Nanobody variants against mitochondrial glutaredoxin-2

Target, mitochondrial glutaredoxin-2: MSKAAAKEFADAAIVGNKVVVFSKSYCPFCKKAKAALRDAGLTDFKVIELEDMDNMDAIQDYMLELTKGRSVPRVFIGGKFVGGGDDVAKLQSQGKLKPMLQKVGAL

Starting nanobody, numbered sequentially rather than by an antibody scheme: QLQLVESGGGLVQAGGSMRLSCAASGFIDNYIMGWHRQAPGKQRELVAKILNSGTAYDDSVKGRFTISRDNTKNTVYLQMNSLKVEDTAVYYCAALPLFSEDDYPYWGQGTQVTVSS

Computed backbone of the complex, before any changes:
Amino acid sequence: MSKAAAKEFADAAIVGNKVVVFSKSYCPFCKKAKAALRDAGLTDFKVIELEDMDNMDAIQDYMLELTKGRSVPRVFIGGKFVGGGDDVAKLQSQGKLKPMLQKVGAL
Amino acid sequence: QLQLVESGGGLVQAGGSMRLSCAASGFIDNYIMGWHRQAPGKQRELVAKILNSGTAYDDSVKGRFTISRDNTKNTVYLQMNSLKVEDTAVYYCAALPLFSEDDYPYWGQGTQVTVSS
Repeated sequence: MSKAAAKEFADAAIVGNKVVVFSKSYCPFCKKAKAALRDAGLTDFKVIELEDMDNMDAIQDYMLELTKGRSVPRVFIGGKFVGGGDDVAKLQSQGKLKPMLQKVGAL
Repeated sequence: QLQLVESGGGLVQAGGSMRLSCAASGFIDNYIMGWHRQAPGKQRELVAKILNSGTAYDDSVKGRFTISRDNTKNTVYLQMNSLKVEDTAVYYCAALPLFSEDDYPYWGQGTQVTVSS
């Protein structure tokens, strides 16, 4: 799978969804991020499970380029990168996650 | 401080086409670029946005409007086809920094689009 195809896919997902989580379903940090989003009241959000994709490595390479980190999760709200699992959990514990989601119309 | 200047607006008959341009004062690579519009008496609304090659559109303009960008010219375009009277508005270019903690986009001054029946 080409680098161009992975970039195109990721860019479309980021701008086309109010919330998108690049994820691996077995990753504890990914589960933490998803739980934080659900706890903030989000019932429907885009999840891209990278382990199900032929071009996983190309997408992660693009995440490294775009967010300066290759690890999962990579969480975007309103197109902005907001962090990995610990970052999103911290935002939720601080009561900041719900207002961020409301601002982009996801809640 | 990214500065944005819109151009290309004007008067057009319903069913016509128009292309708006947004020239940025610097590199636009790390921004979500967008077009918003504000009709008289209404709130400003998103029309289209672009991150590199990924695009998203408001349902009211899908299939009629196309957003594109030229990073070598630091310019974003909005091609508007099959224009309707309800597309009449001031159109604003916006740049939302991808990494900034500041959620406030940079805005242009706007360009008027008037669609006559």

Every structure and binding outcome here comes from a computed prediction, and none from a measurement.

1. Q: Binder Ala56, in CDR2, rests against target Val15. Is predicted binding diminished in the Ala56→Gln variant? A: Yes, diminished, so the starting design remains the template, the best design so far. The variant has no reliable pose from which to read new contacts. A long, polar side chain may be a poor replacement for a methyl group beside the target's nonpolar valine.

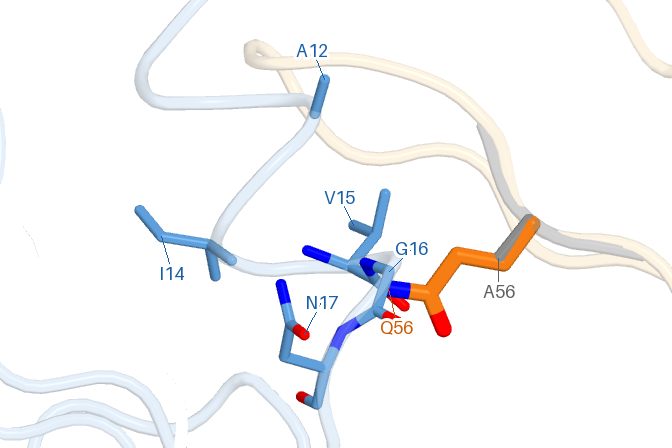
Ala56→Gln laid onto the template's pose, with the old side chain gray, the new one orange and target residues, including Ile14, Val15 and Gly16, blue. Only one of the repeated predictions is pictured each time, with dashes for its possible hydrogen bonds; only those that persist from model to model count as bonds in the text.

2. Q: Binder Lys49, in CDR2, also lies against target Val15. After Lys49→Trp, does predicted binding go down? A: Yes, it goes down, and the swap is dropped. Where the tryptophan would sit is uncertain. Lysine's flexible chain can bend along a neighbour, which a broad, rigid ring may be unable to do here.

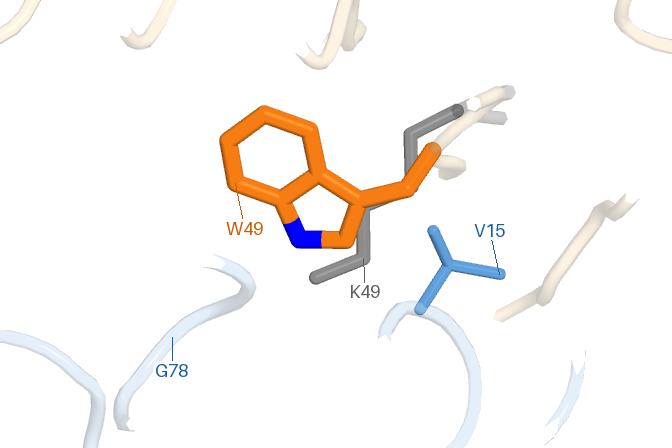
Lys49→Trp beside target Val15 and Gly78.

3. Q: Binder Asn52, in CDR2, touches target Lys7 and Asp11 and hydrogen-bonds to target Tyr62, while Phe99, in CDR3, meets target Leu66 and Thr67. Could Asn52→Phe with Phe99→Trp give a tighter predicted hold? A: No, a looser hold, and neither swap is kept. No dependable pose emerges. Losing the amide's hydrogen bond or crowding either site could be responsible, but this round cannot separate the two swaps.

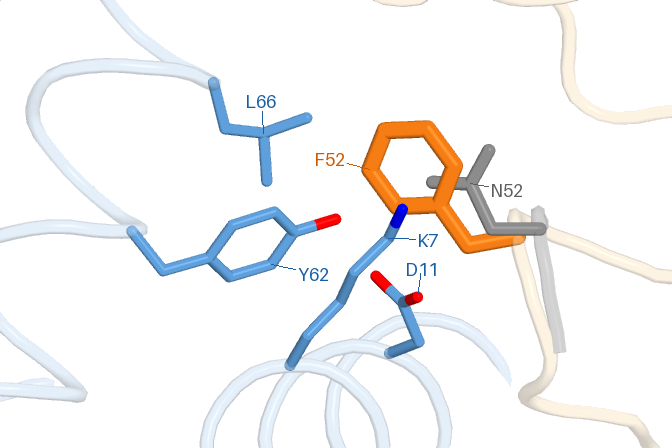
Asn52→Phe laid onto the template's pose, with target Lys7, Asp11, Tyr62 and Leu66.

4. Q: Binder Thr55, in CDR2, only grazes target Val15. Is predicted binding up, down or flat after Thr55→Tyr? A: Up, and this variant becomes the template. Tyr55 itself still only grazes that valine. Elsewhere, binder Ser53 gains a backbone hydrogen bond with target Asp11, binder Phe99 reaches target Phe81, and binder Asn52 stops packing against Asp11. The tyrosine's own contacts do not explain the gain, which may come from a shift in how the loops sit.

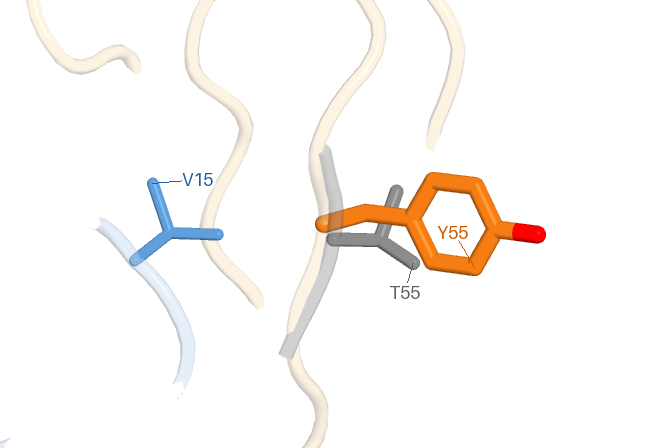
Thr55→Tyr beside target Val15.

5. Q: Binder Ile50, in CDR2, brushes target Val15, and Ser100, in CDR3, has a backbone hydrogen bond with target Lys80. Does the variant with Ile50→Leu and Ser100→Met show enhanced predicted affinity over the template? A: No, greatly diminished, and the template stands. The new contacts cannot be trusted. Different branching at 50 might disturb CDR2, or methionine's length might hinder the CDR3 backbone's approach to the target.

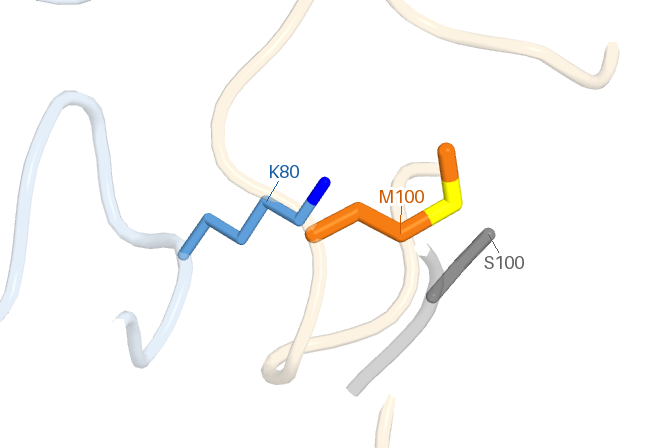
Ser100→Met laid onto the template's pose, with target Lys80.

6. Q: Binder Gly54, in CDR2, lightly touches target Asp11, Ala12 and Val15. Is Gly54→Tyr predicted to be affinity-enhancing, affinity-reducing or neutral? A: Strongly affinity-reducing, so it is set aside. The variant cannot be placed with confidence. Position 54 lies close to a target helix, and there is probably too little room for an aromatic ring.

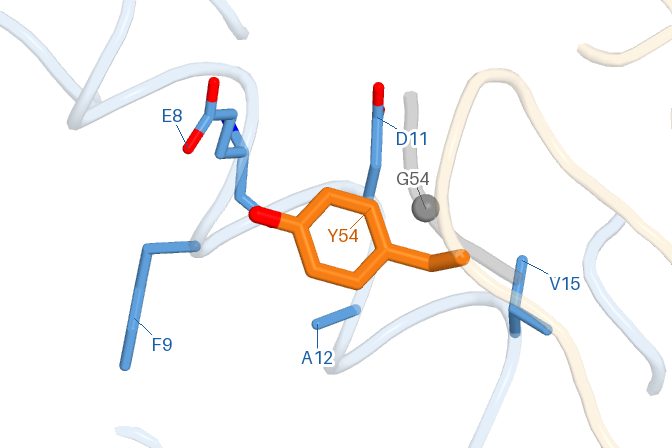
Gly54→Tyr with target Glu8, Phe9, Asp11, Ala12 and Val15.

7. Q: Binder Leu51, in CDR2, nestles against target Asp11, Ile14 and Val15. Is predicted binding diminished in the Leu51→Ala variant? A: Yes, greatly diminished, and Leu51 stays. There is no trustworthy pose to inspect, but alanine is presumably too short to cover the nonpolar patch that target Ile14 and Val15 form on the helix.

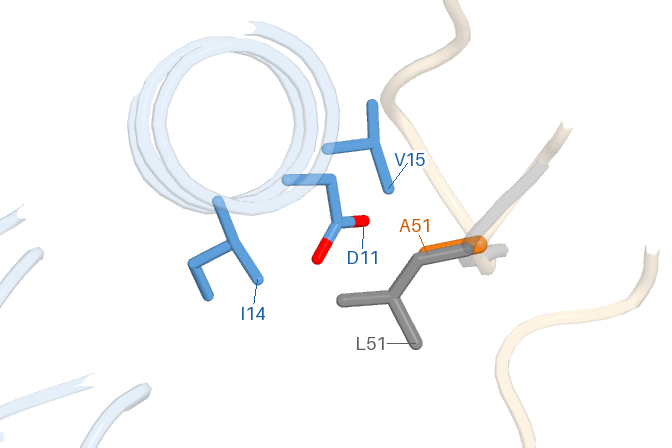
Leu51→Ala laid onto the template's pose, with target Asp11, Ile14 and Val15.

8. Q: Binder Asn52 now lies against target Lys7 and hydrogen-bonds to target Tyr62, while Tyr104, in CDR3, makes no consistent contact with the target. After Asn52→Val and Tyr104→Arg, does predicted binding go down? A: Yes, it goes far down, and both swaps are dropped. The bound arrangement is unresolved. Valine's side chain cannot hydrogen-bond as asparagine's does, though arginine at 104 might also do harm by altering the shape of CDR3.

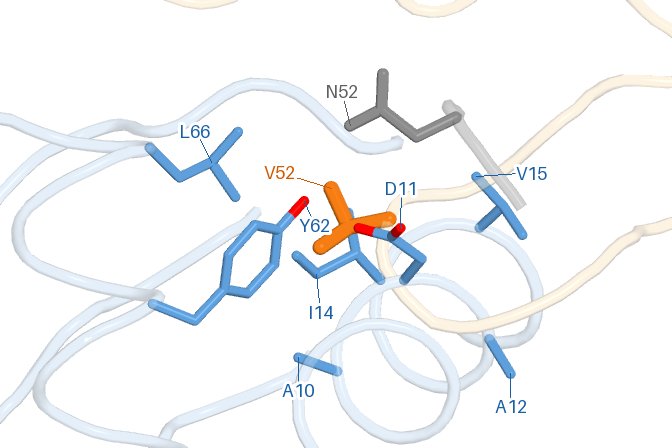
Asn52→Val laid onto the template's pose, with target residues including Asp11, Ile14, Tyr62 and Leu66.

9. Q: Binder Gly54 has only glancing contact with target Asp11, Ala12 and Val15. Could Gly54→Val give a tighter predicted hold? A: No, the hold stays similar, and the template keeps glycine. Val54 does press against all three residues. Binder Asn52 trades its hydrogen bond to target Tyr62 for one to target Asp11, and binder Ser53 loses its backbone bond with Asp11. The added packing may be offset by this rearrangement of its polar neighbours.

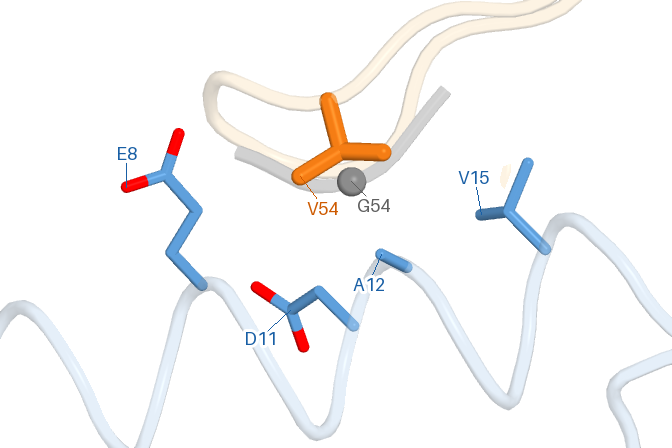
Gly54→Val with target Glu8, Asp11, Ala12 and Val15.

10. Q: Binder Gly54 still skims target Asp11, Ala12 and Val15. Is predicted binding up, down or flat after Gly54→Trp? A: Down, and the template is unchanged. No convincing pose is found. As with tyrosine, a ring probably crowds the helix. Size alone does not set the penalty, however, since the larger tryptophan costs less than tyrosine does.

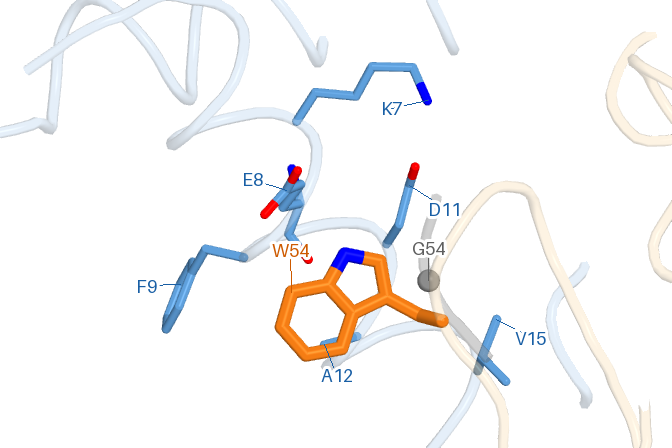
Gly54→Trp with target residues including Glu8, Asp11, Ala12 and Val15.

11. Q: Binder Asn52 contacts target Lys7 and hydrogen-bonds to target Tyr62. Does the Asn52→Ile variant show enhanced predicted affinity over the template? A: No, sharply diminished, so Asn52 is retained. The isoleucine's contacts are uncertain, but this time position 52 changes alone. Together with the losses in the variants carrying phenylalanine or valine here, that suggests the site favors a compact side chain able to hydrogen-bond.

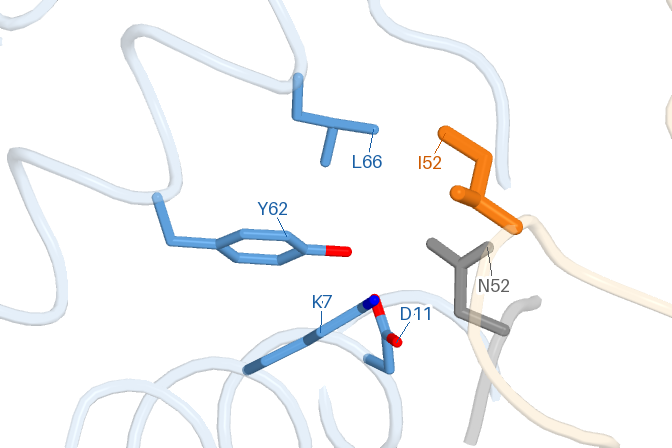
Asn52→Ile with target Lys7, Asp11, Tyr62 and Leu66.

12. Q: Binder Ile32, in CDR1, covers target Gly79, and Ser53, in CDR2, hydrogen-bonds to target Asp11 through both backbone and side chain. Is Ile32→Asn with Ser53→Glu predicted to be affinity-enhancing, affinity-reducing or neutral? A: Strongly affinity-reducing, and neither swap is carried forward. Without a settled pose, either could be the cause. Glutamate would bring a negative charge near the target's aspartate, and asparagine would replace a nonpolar contact with a polar group.

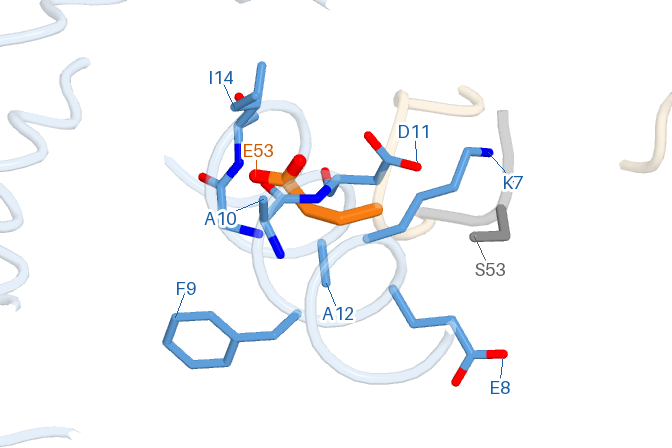
Ser53→Glu laid onto the template's pose, with target residues Lys7 through Ile14.

13. Q: Binder Ile32 sits against target Gly79, and binder Ala56 against target Val15. Is predicted binding diminished in the variant with Ile32→Phe and Ala56→Phe? A: Yes, diminished, and the template stays. The rings cannot be located reliably. Both sites remain nonpolar, so bulk or shape is the likelier problem, at one position or both.

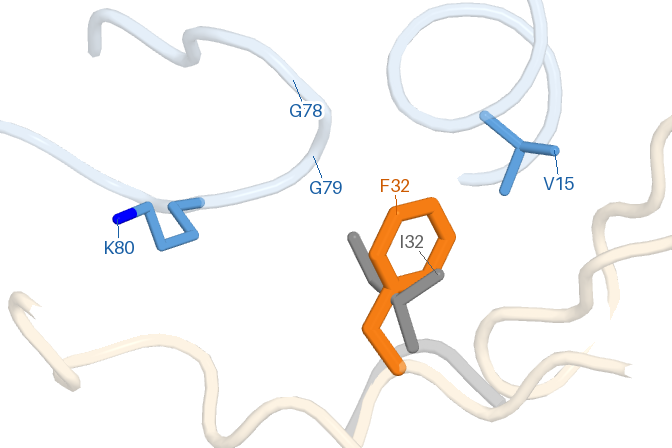
Ile32→Phe with target Val15, Gly78, Gly79 and Lys80.

14. Q: Binder Pro97, in CDR3, just reaches target Lys80. After Pro97→Asp, does predicted binding go down? A: No, it stays about level, and the template keeps proline. Asp97 likewise makes only marginal contact with the lysine, and no salt bridge appears. An opposite charge nearby seems to add little unless it is positioned to pair.

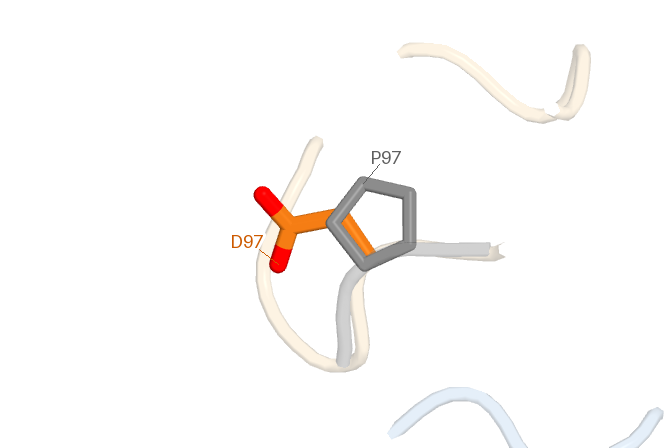
Pro97→Asp, with no target residue close enough to be drawn.

15. Q: Binder Ser53 hydrogen-bonds to target Asp11, and Glu101, in CDR3, brushes target Lys80. Could Ser53→Asn with Glu101→Arg give a tighter predicted hold? A: No, a looser hold, so both are discarded. The pose is too uncertain to show new contacts. Asparagine may fit the aspartate less well than serine's short hydroxyl does, or arginine may be repelled by the target's lysine.

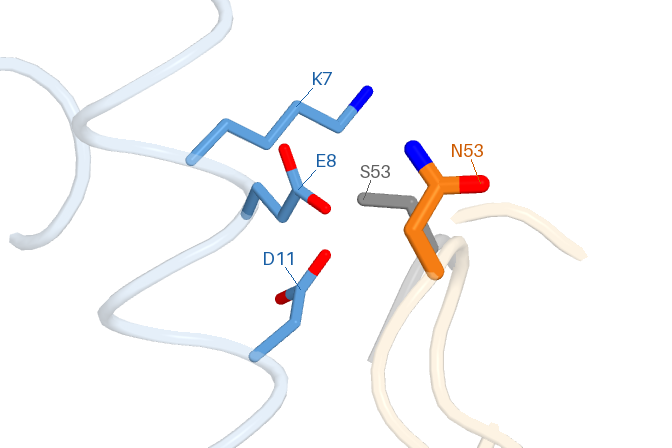
Ser53→Asn with target Lys7, Glu8 and Asp11.

16. Q: Binder Gly54 grazes target Asp11, Ala12 and Val15, while Leu98, in CDR3, leans on target Leu66 and shares a backbone-to-backbone hydrogen bond with target Phe81. Is predicted binding up, down or flat after Gly54→Ala with Leu98→Val? A: Far up, and both swaps enter the template. Ala54 fits against target Asp11 and Ala12, and Val98 keeps the leucine's contacts while adding target Phe76. Binder Asn30 now meets target Leu66, and binder Asn52 gains a hydrogen bond to target Asp11 as Ser53 loses its backbone bond there. A methyl may suit the narrow space at 54, and valine may favor the extended backbone at 98, but neither swap is tested alone.

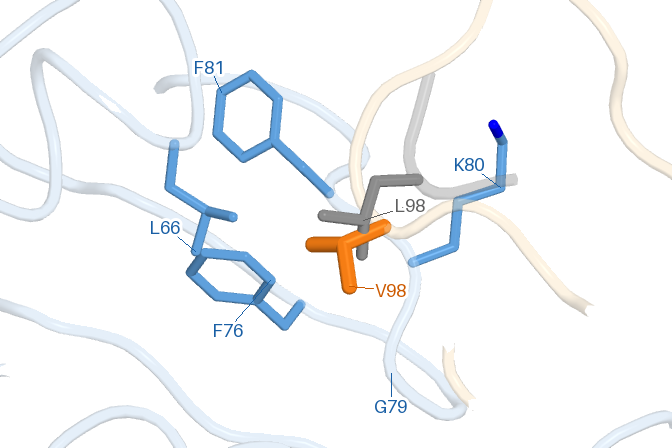
Leu98→Val with target Leu66, Phe76, Gly79, Lys80 and Phe81.

17. Q: Binder Ser100, in CDR3, has a backbone hydrogen bond with target Lys80. Does the Ser100→Gly variant show enhanced predicted affinity over the template? A: Yes, enhanced, and it becomes the template. Gly100 keeps the bond, and binder Pro97 gains a backbone hydrogen bond with the same lysine. Glycine's flexibility may let the loop settle more closely around it, which would also fit the loss in the variant carrying methionine here.

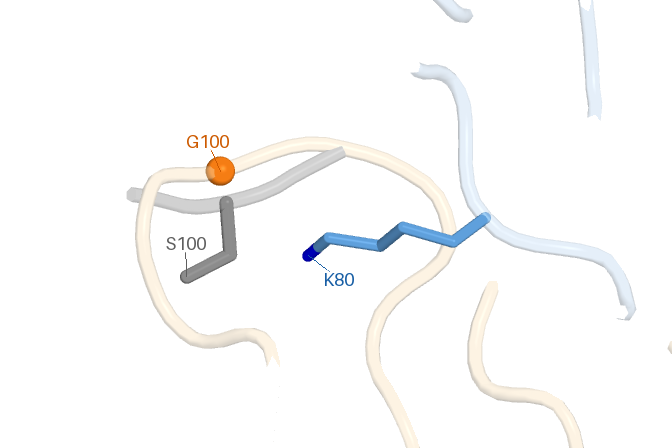
Ser100→Gly beside target Lys80.

The best design of the series carries Gly54→Ala, Thr55→Tyr, Leu98→Val and Ser100→Gly. It ranks far above the start in predicted binding, and its interface is modelled with confidence.

Its sequence: QLQLVESGGGLVQAGGSMRLSCAASGFIDNYIMGWHRQAPGKQRELVAKILNSAYAYDDSVKGRFTISRDNTKNTVYLQMNSLKVEDTAVYYCAALPVFGEDDYPYWGQGTQVTVSS

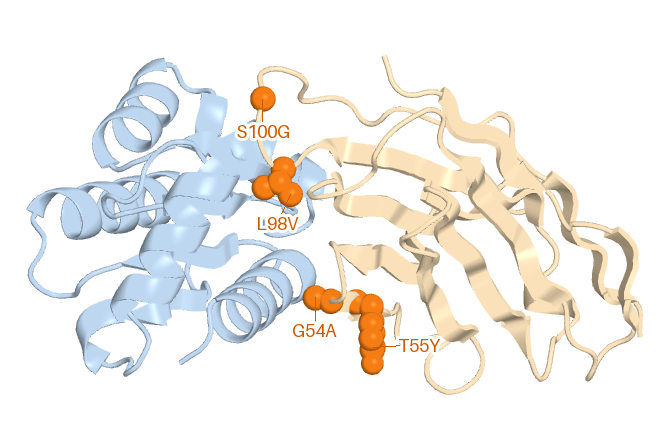
The whole final complex, with the target pale blue, the binder pale orange and the side chains that differ from the start as orange spheres.

The predictions favor a binder that meets the target helix around Asp11 and Val15 with CDR2. Binder position 51 needs a substantial nonpolar side chain such as leucine, and 52 a hydrogen-bonding one such as asparagine. Lysine outperforms tryptophan at 49, and tyrosine outperforms threonine at 55, although its own contacts do not show why. Position 54 suits a small residue: alanine appears in the best design, and valine is tolerated. Binder Ala56 is best kept, as are Ser53 and Ile32, though the evidence for those two comes only from paired swaps.

In CDR3, the predictions favor compact nonpolar packing and backbone hydrogen bonds. Binder Val98 lies against target Leu66 and Phe76 and pairs its backbone with target Phe81, while binder Phe99 covers target Thr67, Lys68 and Phe81. Glycine is preferred at binder position 100, where it joins Pro97 and Asp102 in backbone bonds with target Lys80.

The predictions disfavor aromatic rings at binder position 54, tryptophan at 49, a shortened side chain at 51, nonpolar residues at 52 and extra bulk at 56. More tentatively, they also argue against placing like charges beside target Asp11 or Lys80.